# Redesigning a nanobody against a bacterial helix-turn-helix protein

Our target is a bacterial DNA-binding helix-turn-helix protein.

Its sequence: MVTETTRSLKLRDIRKIARFTQEQVAGILGVSTPTYIKLEKNPELLTIEDARRLAQLFNVSVTQIFFDEKL

The starting nanobody, numbered sequentially along the chain: QVQLQESGGGLVQTGGSLRLSCKASGRTNWVVAMAWSRQAPGKQREFVASITTVFGDTYYSGSVKGRFTVSRDNAKETVYLQMNDLKPEDSAVYYCAAGLSVYGVTDLSNYRYWGRGTQVTVSS

Predicted structure:
């Protein structure tokens, strides 16, 4: 192996690192679990308010929530 | 927004016990950590204890570990501080705080919402 692949973190990865289930995060946002699952797979559908809340919750930037940026 | 109301402060003899309560209201689903701090006259505010809401992990300052217990009612938006074996140096205004991040739970600068405090006075 001569090339290292740099991995970007998705919202799903950020949640799992924090040890939260989708149900727990849904409860924190005040949405149903199916709604959160959809938003996690499609972060572009998040409102600005919910994206800011998730960034605060996980101590990451809002850009990390919306985009697959490297930490 | 989150509002916090402390109660249970008062005057107690050295060696005595007191139980503080803090009730959260408002957007409490956002709260993921709660802490107790205290401030004596002429001193800086110091961290006392904290608890995480999802996992129930507890943290204590060295000065209170073994004497104080922080706990949370799972069915209520209330956190408690059981204070045993009280000493005159425990005299302070005790403040409840609510945090919105799962990290940095012993760092008071990470707590966004604060109560008005309750006085604890321990007499000799």
């Amino acid at each position: 192996m001569v090339t290292e692949t740099t991995r970007s973190l998705k919202l799903r990865d950020i949640r799992k690192i924090a040890r939260f289930t989708q149900e727990q995060v849904a409860g924190i946002l005040g949405v149903s679990t199916p709604t959160y699952i959809k938003l996690e797979k499609n972060p572009e559908l998040l409102t600005i308010e919910d994206a800011r809340r998730l960034a605060q919750l996980f101590n990451v930037s809002v850009t990390q929530i919306f985009f697959d940026e490297k930490l | 927004q989150v509002q916090l109301q402390e109660s249970g402060g008062g005057l107690v003899q050295t060696g005595g016990s007191l139980r503080l309560s803090c009730k959260a209201s408002g957007r409490t689903n956002w709260v993921v950590a709660m802490a107790w701090s205290r401030q004596a006259p002429g001193k800086q505010r110091e961290f006392v204890a904290s608890i995480t809401t999802v996992f129930g992990d507890t943290y204590y300052s060295g000065s209170v570990k073994g004497r104080f217990t922080v706990s949370r009612d799972n069915a209520k938006e209330t956190v408690y501080l059981q204070m045993n074996d009280l000493k005159p140096e425990d005299s302070a205004v005790y403040y409840c705080a609510a945090g919105l991040s799962v990290y940095g739970v012993t760092d008071l600068s990470n707590y966004r919402y604060w109560g008005r405090g309750t006085q604890v006075t321990v007499s000799s």

Every structure and binding change we discuss is a computer model's prediction, not a measurement.

## CDR2 and CDR3

We begin with V54Y, L100M and S101G together. In CDR2, V54 rests against the target's F20 and Q24. In CDR3, L100 lies on the target's Q56 and hydrogen-bonds through its backbone to R53, while S101 hydrogen-bonds to the Q56 backbone. This mutant ranks lower than the start, which remains our parent sequence. The model cannot place it reliably, so we have no contacts to explain why.

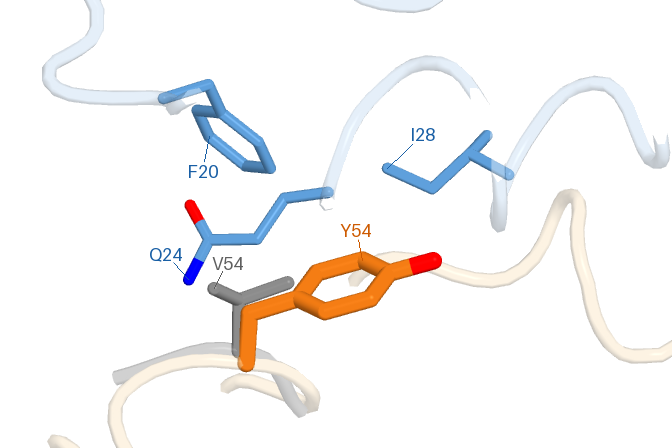
V54Y, overlaid on the earlier pose, with the old side chain gray, the new one orange and the target's F20, Q24 and I28 blue. Throughout, dashed lines are the polar contacts of just the one model drawn; the text goes by what most predictions agree on, which may be fewer bonds.

Now take L100M and S101G again, this time with F55Q. The binder's F55 lies against the target's R19 and F20. The combination is expected to enhance affinity, and it becomes the parent sequence. Q55 keeps both neighbors and adds a hydrogen bond to the target's A18 backbone, something a phenyl ring cannot offer. M100 keeps the backbone bond and now also leans on the target's R53, while G101 only grazes Q56 and L57. Elsewhere, the binder's N29 bonds to the target's G27 backbone, and its D57 forms a salt bridge with R19. The added polar contacts probably help, but the three replacements share the credit.

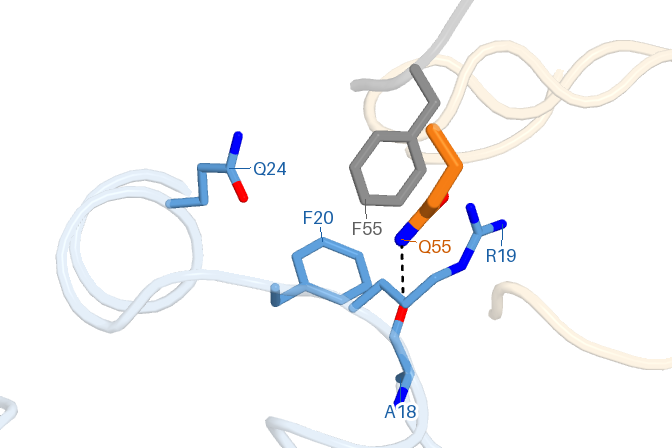
F55Q beside the target's A18, R19, F20 and Q24.

On this background, we try V54Y alone, with the valine still touching the target's F20 and Q24. The mutant scores above the parent sequence and takes its place. Tyrosine holds both contacts and reaches the target's I28, and the binder's Y103 now meets A18. The ring likely covers hydrophobic surface beyond valine's reach. Notice that this sequence differs from our first mutant only at position 55, so in this setting the model prefers glutamine to phenylalanine there.

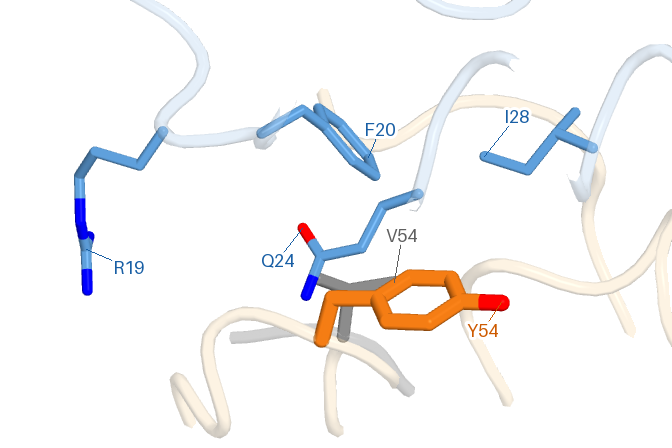
V54Y with the target's R19, F20, Q24 and I28.

## Around the target's I28 and A18

Over in CDR1, V32 sits against the target's I28 and L57, both in helices. V32F is computed to be strongly unfavorable. The ring touches the same residues, and the binder gains contacts from W30 to I28 and from Q55 to the R19 backbone. But its N29 loses the hydrogen bonds to the target's G27 and I28 backbone, and its Y103 leaves A18. The extra bulk seems to push neighboring contacts out of position.

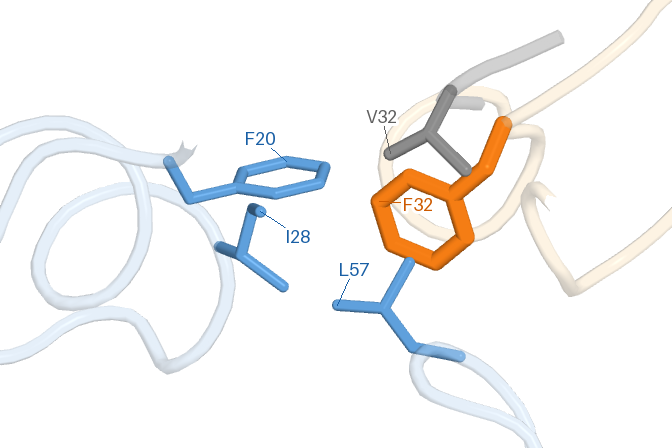
V32F next to the target's F20, I28 and L57.

What about Q55I? The glutamine lies along the target's R19 and F20 and bonds to the A18 backbone. With isoleucine, the nanobody is less likely to bind, by the model, and we keep Q55. The packing survives, but the hydrogen bond goes, as does the contact between the binder's Y103 and A18. This suggests that the amide contributes something a hydrocarbon cannot.

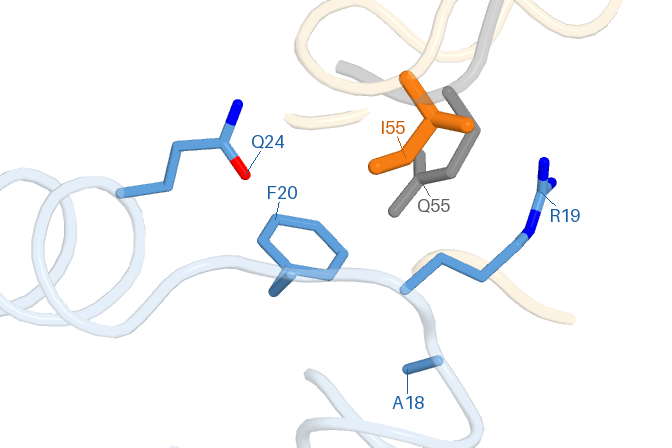
Q55I and the target's A18, R19, F20 and Q24.

Next we pair Y103F with R112K, both in CDR3. Y103 touches the target's A18, F58 and N59, whereas R112 has no lasting partner. The pair ranks lower than the parent sequence. F103 keeps the same neighbors and K112 also stays clear of the target, so the contacts do not explain the drop.

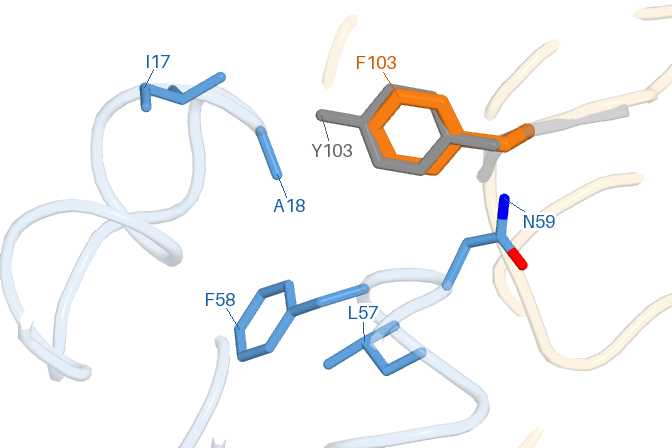
Y103F among the target's I17, A18, L57, F58 and N59.

## CDR2 against R19, F20 and Q24

Here Y54K comes with R112F. Y54 spans the target's F20, Q24 and I28, and R112 makes no stable contact. This mutant is expected to reduce affinity sharply. K54 reaches F20 and I28 but loses Q24, and F112 finds no partner. A flexible, charged chain is plausibly a poor substitute for a ring on this largely nonpolar patch, although R112F may contribute too.

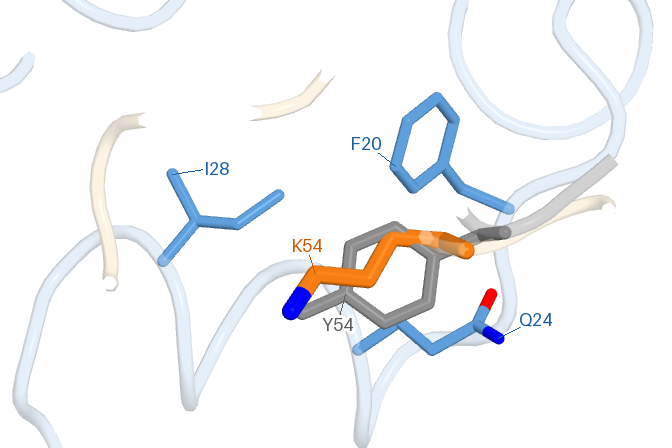
Y54K facing the target's F20, Q24 and I28.

Y54Q changes that same tyrosine, with the same neighbors, on its own. It scores below the parent sequence. Glutamine touches the target's F20 and even hydrogen-bonds to Q24, but it gives up I28, and the binder's Q55 shifts its bond from the A18 backbone to that of R19. Apparently a new hydrogen bond does not repay the lost ring packing.

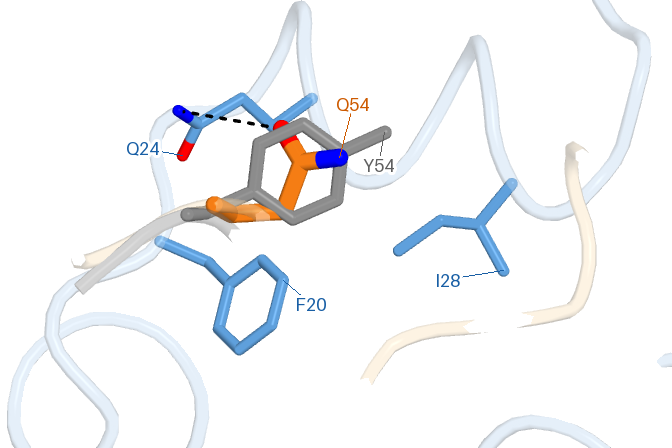
Y54Q with the target's F20, Q24 and I28.

Suppose we combine Y54W with Y103V, replacing both the tyrosine on the target's F20, Q24 and I28 and the one on A18, F58 and N59. The result ranks far lower. Tryptophan, despite its size, misses I28, and valine retains only N59. The binder's Q55 gains a bond to the R19 backbone, but packing thins at both replaced sites, and either loss could be responsible.

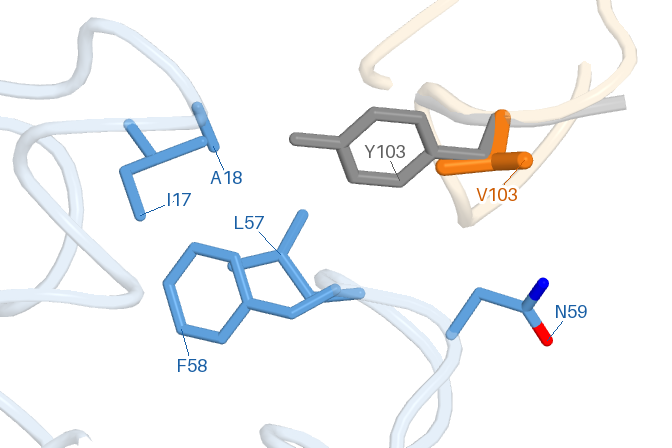
Y103V near the target's I17, A18, L57, F58 and N59.

Our next mutant carries D57G and R112K. The binder's D57 makes the salt bridge to the target's R19, while R112 has no regular contact. The change is computed to be unfavorable. Neither new residue holds on to the target, though the binder's Q55 again picks up the R19 backbone. Losing the charge pair is a natural explanation, but R112K also appeared in an earlier lower-ranking mutant, so we cannot separate them.

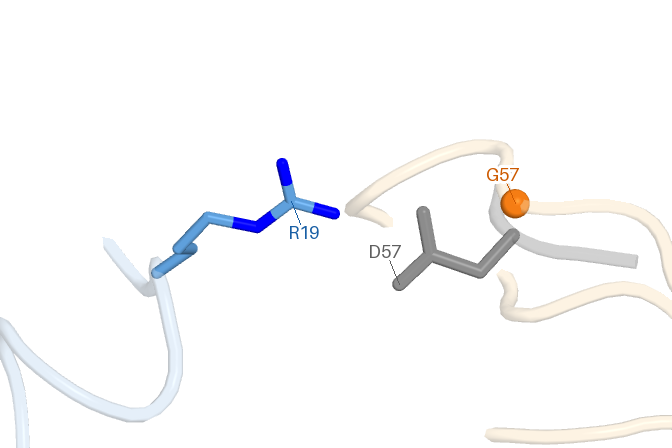
D57G opposite the target's R19.

Now consider Q55E with D57S. These replace the binder's amide that bonds to the target's A18 backbone and its carboxylate that pairs with R19. By the model, this mutant is much less likely to bind, and no dependable pose emerges. We can only reason from chemistry: charged glutamate cannot donate a hydrogen bond to a backbone carbonyl, and serine cannot form a salt bridge.

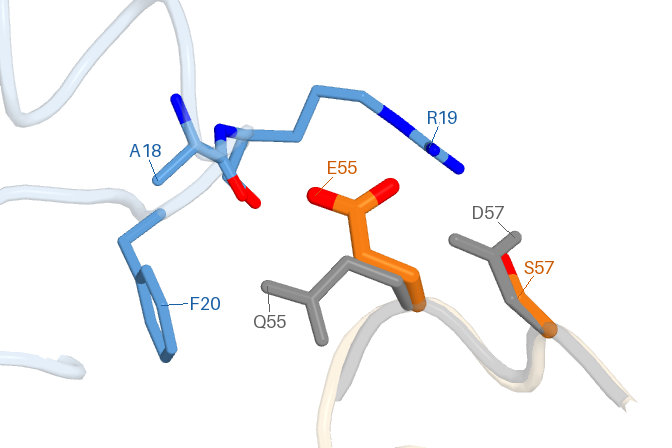
Q55E and D57S, overlaid on the earlier pose, with the target's A18, R19 and F20.

## Along the target's Q56 and L57

Back in CDR3, G101 just brushes the target's Q56 and L57. G101Y scores far below the parent sequence. The tyrosine does settle on Q56, but the binder's V102 loses its backbone-to-backbone hydrogen bond with the target's L57, and Y103 comes off A18 and F58. Serine allowed that bond in the starting design, so the trouble is probably bulk that displaces the loop.

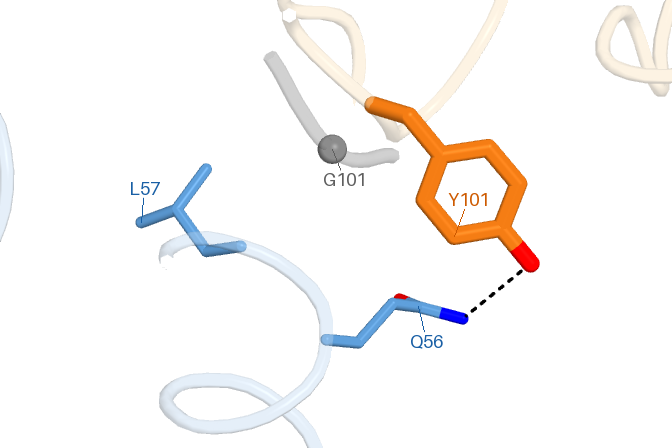
G101Y against the target's Q56 and L57.

Let us turn to V32T, Y54L and D57N. In the parent sequence, V32 touches the target's I28 and L57, Y54 covers F20, Q24 and I28, and D57 pairs with R19. Together the replacements are expected to reduce affinity greatly, and the model settles on no trustworthy arrangement. They add polarity at a hydrophobic contact, remove a ring and neutralize a charge, any of which might matter.

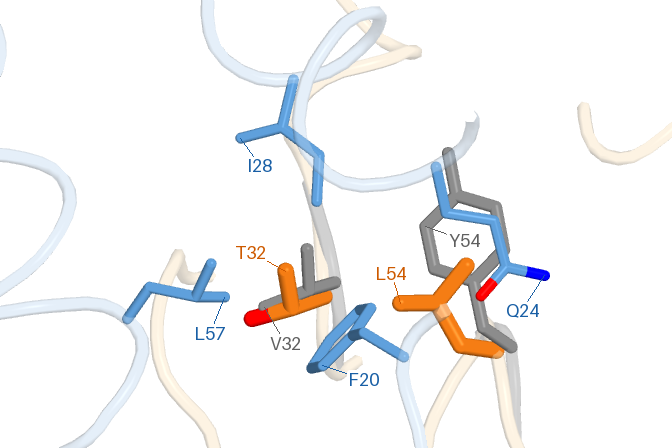
Y54L and V32T, overlaid on the earlier pose, with the target's F20, Q24, I28 and L57.

T106E and R112N change two CDR3 residues that have no persistent contact with the target. This mutant ranks higher, and we carry both replacements forward in the new parent sequence. E106 still has no partner, N112 only skims the target's Q56, and the binder's V32 now also touches F20. These modest changes do not clearly explain the gain. A more negative charge or a subtle shift in the loop might contribute, but that is conjecture.

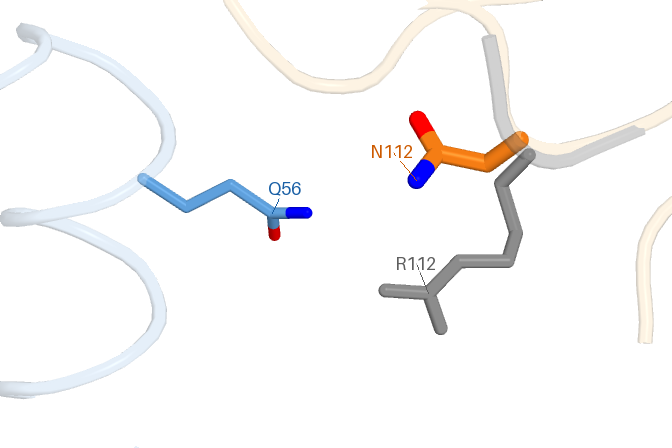
R112N near the target's Q56.

From there we try Q55A, M100E and G101R. Q55 lies on the target's R19 and F20 and bonds to the A18 backbone; M100 lies on R53 and Q56, with its backbone bonded to R53; and G101 lightly touches Q56 and L57. The set is computed to be highly unfavorable, and its pose is too uncertain to read. The missing amide and the bulk at 101 echo earlier mutants, though we cannot single out a cause.

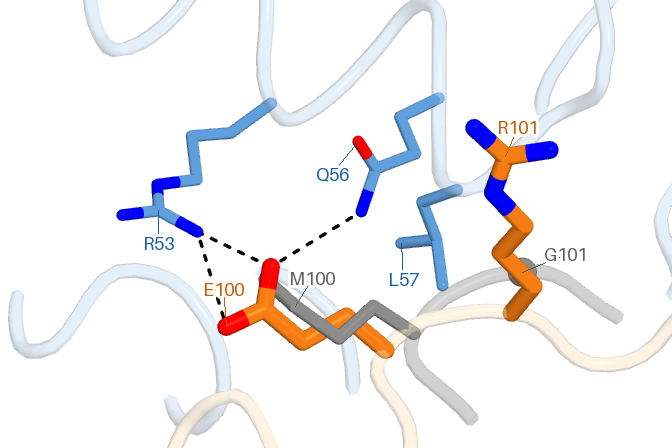
M100E and G101R with the target's R53, Q56 and L57.

## The surface around the target's F20

The next mutant joins Q55W to Y103F. Both original residues meet the target's A18: Q55 also touches R19 and F20, and Y103 also touches F58 and N59. It ranks far lower than the parent sequence. W55 keeps only R19, and F103 loses A18. The binder's V32 also leaves F20, and V102 loses its backbone bond to the target's L57. Since F103 kept its neighbors when we saw it before, the bulky tryptophan is the likelier source of this disturbance.

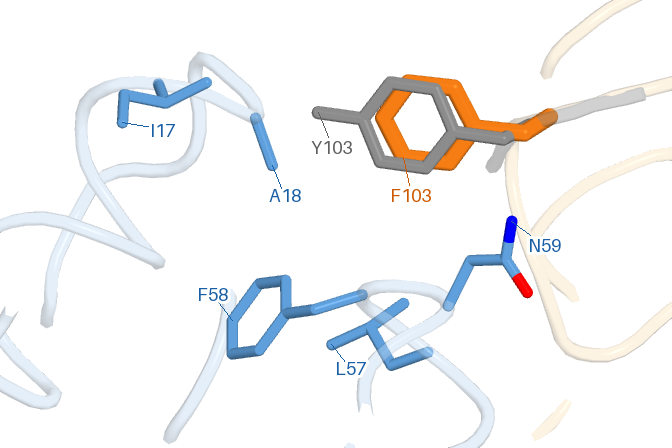
Y103F beside the target's I17, A18, L57, F58 and N59.

Now take Y54I, Q55F and M100Q. These replace the binder's ring on the target's F20, Q24 and I28, its amide at the A18 backbone, and its methionine on R53 and Q56. The model finds this mutant far less likely to bind and gives no credible pose. Undoing both favored CDR2 choices could account for that, while the effect of M100Q stays unknown.

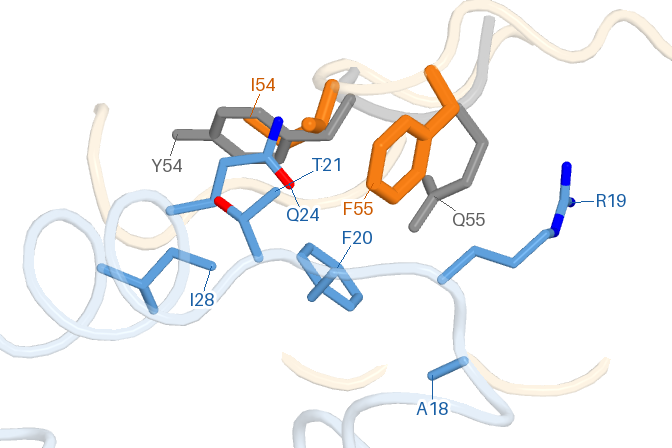
Q55F and Y54I, overlaid on the earlier pose, with the target's A18, R19, F20, T21, Q24 and I28.

With Y54S, we change only the tyrosine over the target's F20, Q24 and I28. A large reduction in affinity is expected, and the model cannot position the nanobody with confidence. Serine offers a hydroxyl but almost no nonpolar surface, less even than the original valine, which suggests that tyrosine's value lies mainly in its ring.

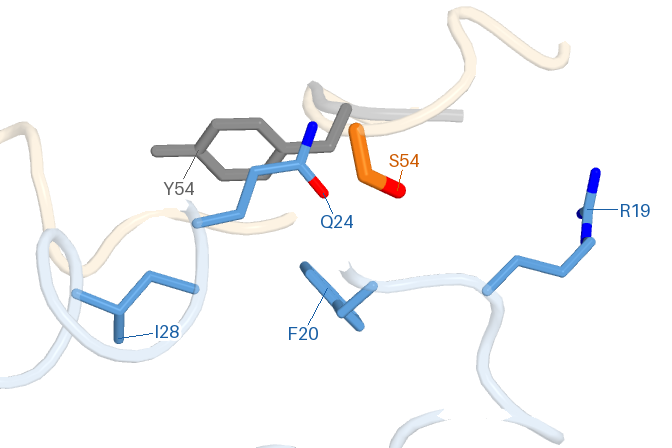
Y54S, overlaid on the earlier pose, with the target's R19, F20, Q24 and I28.

Then we have V32W with Y103V. V32 nestles among the target's F20, I28 and L57, and Y103 rests on A18, F58 and N59. The mutant scores far below the parent sequence, again without a reliable pose. Earlier mutants suggest crowding at 32 and lost packing at 103, but we cannot apportion the two.

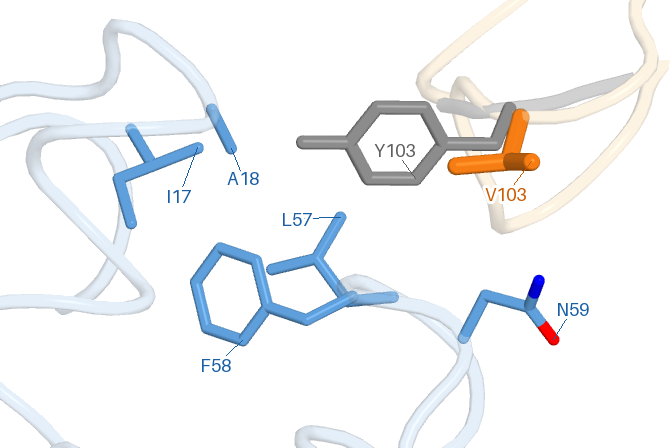
Y103V with the target's I17, A18, L57, F58 and N59.

## The whole interface

Our best design carries V54Y, F55Q, L100M, S101G, T106E and R112N. It ranks far higher than the start, and the model is confident in its interface.

Its sequence: QVQLQESGGGLVQTGGSLRLSCKASGRTNWVVAMAWSRQAPGKQREFVASITTYQGDTYYSGSVKGRFTVSRDNAKETVYLQMNDLKPEDSAVYYCAAGMGVYGVEDLSNYNYWGRGTQVTVSS

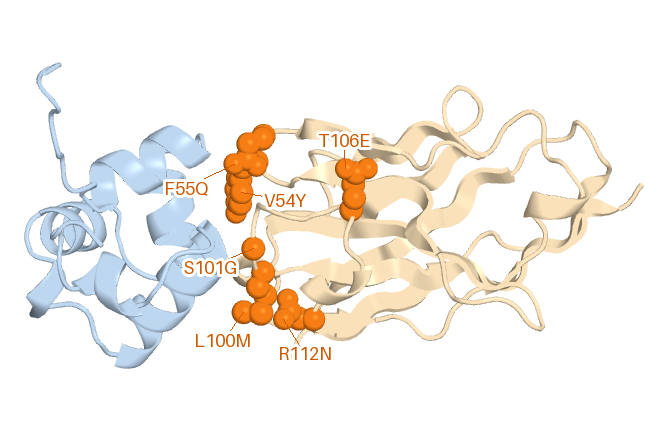
The final complex, with the target pale blue, the binder pale orange and the side chains that differ from the start as orange spheres.

So what does this target want? The predictions favor well-fitted cover for its hydrophobic F20, I28 and L57: a compact valine at binder position 32, tyrosine at 54 and valine at 102. Tyrosine at 103 extends the packing to the target's A18, F58 and N59.

Around that patch, they favor polar partners. Glutamine at binder position 55 bonds to the target's A18 backbone, and aspartate at 57 pairs with R19. The binder's N29 bonds to the backbone of the target's G27 and I28, the backbones of W30 and M100 bond to R53, and that of V102 bonds to L57. Methionine at 100, glycine at 101, glutamate at 106 and asparagine at 112 all belong to the favored design, though none is tested alone.

The predictions argue against large rings at binder positions 32 and 101, small or flexible polar residues at 54, and losing the amide at 55. With less certainty, they also discourage shrinking 103 or removing the charge at 57. Above all, they favor side chains that add contact while leaving the neighboring backbone hydrogen bonds in place.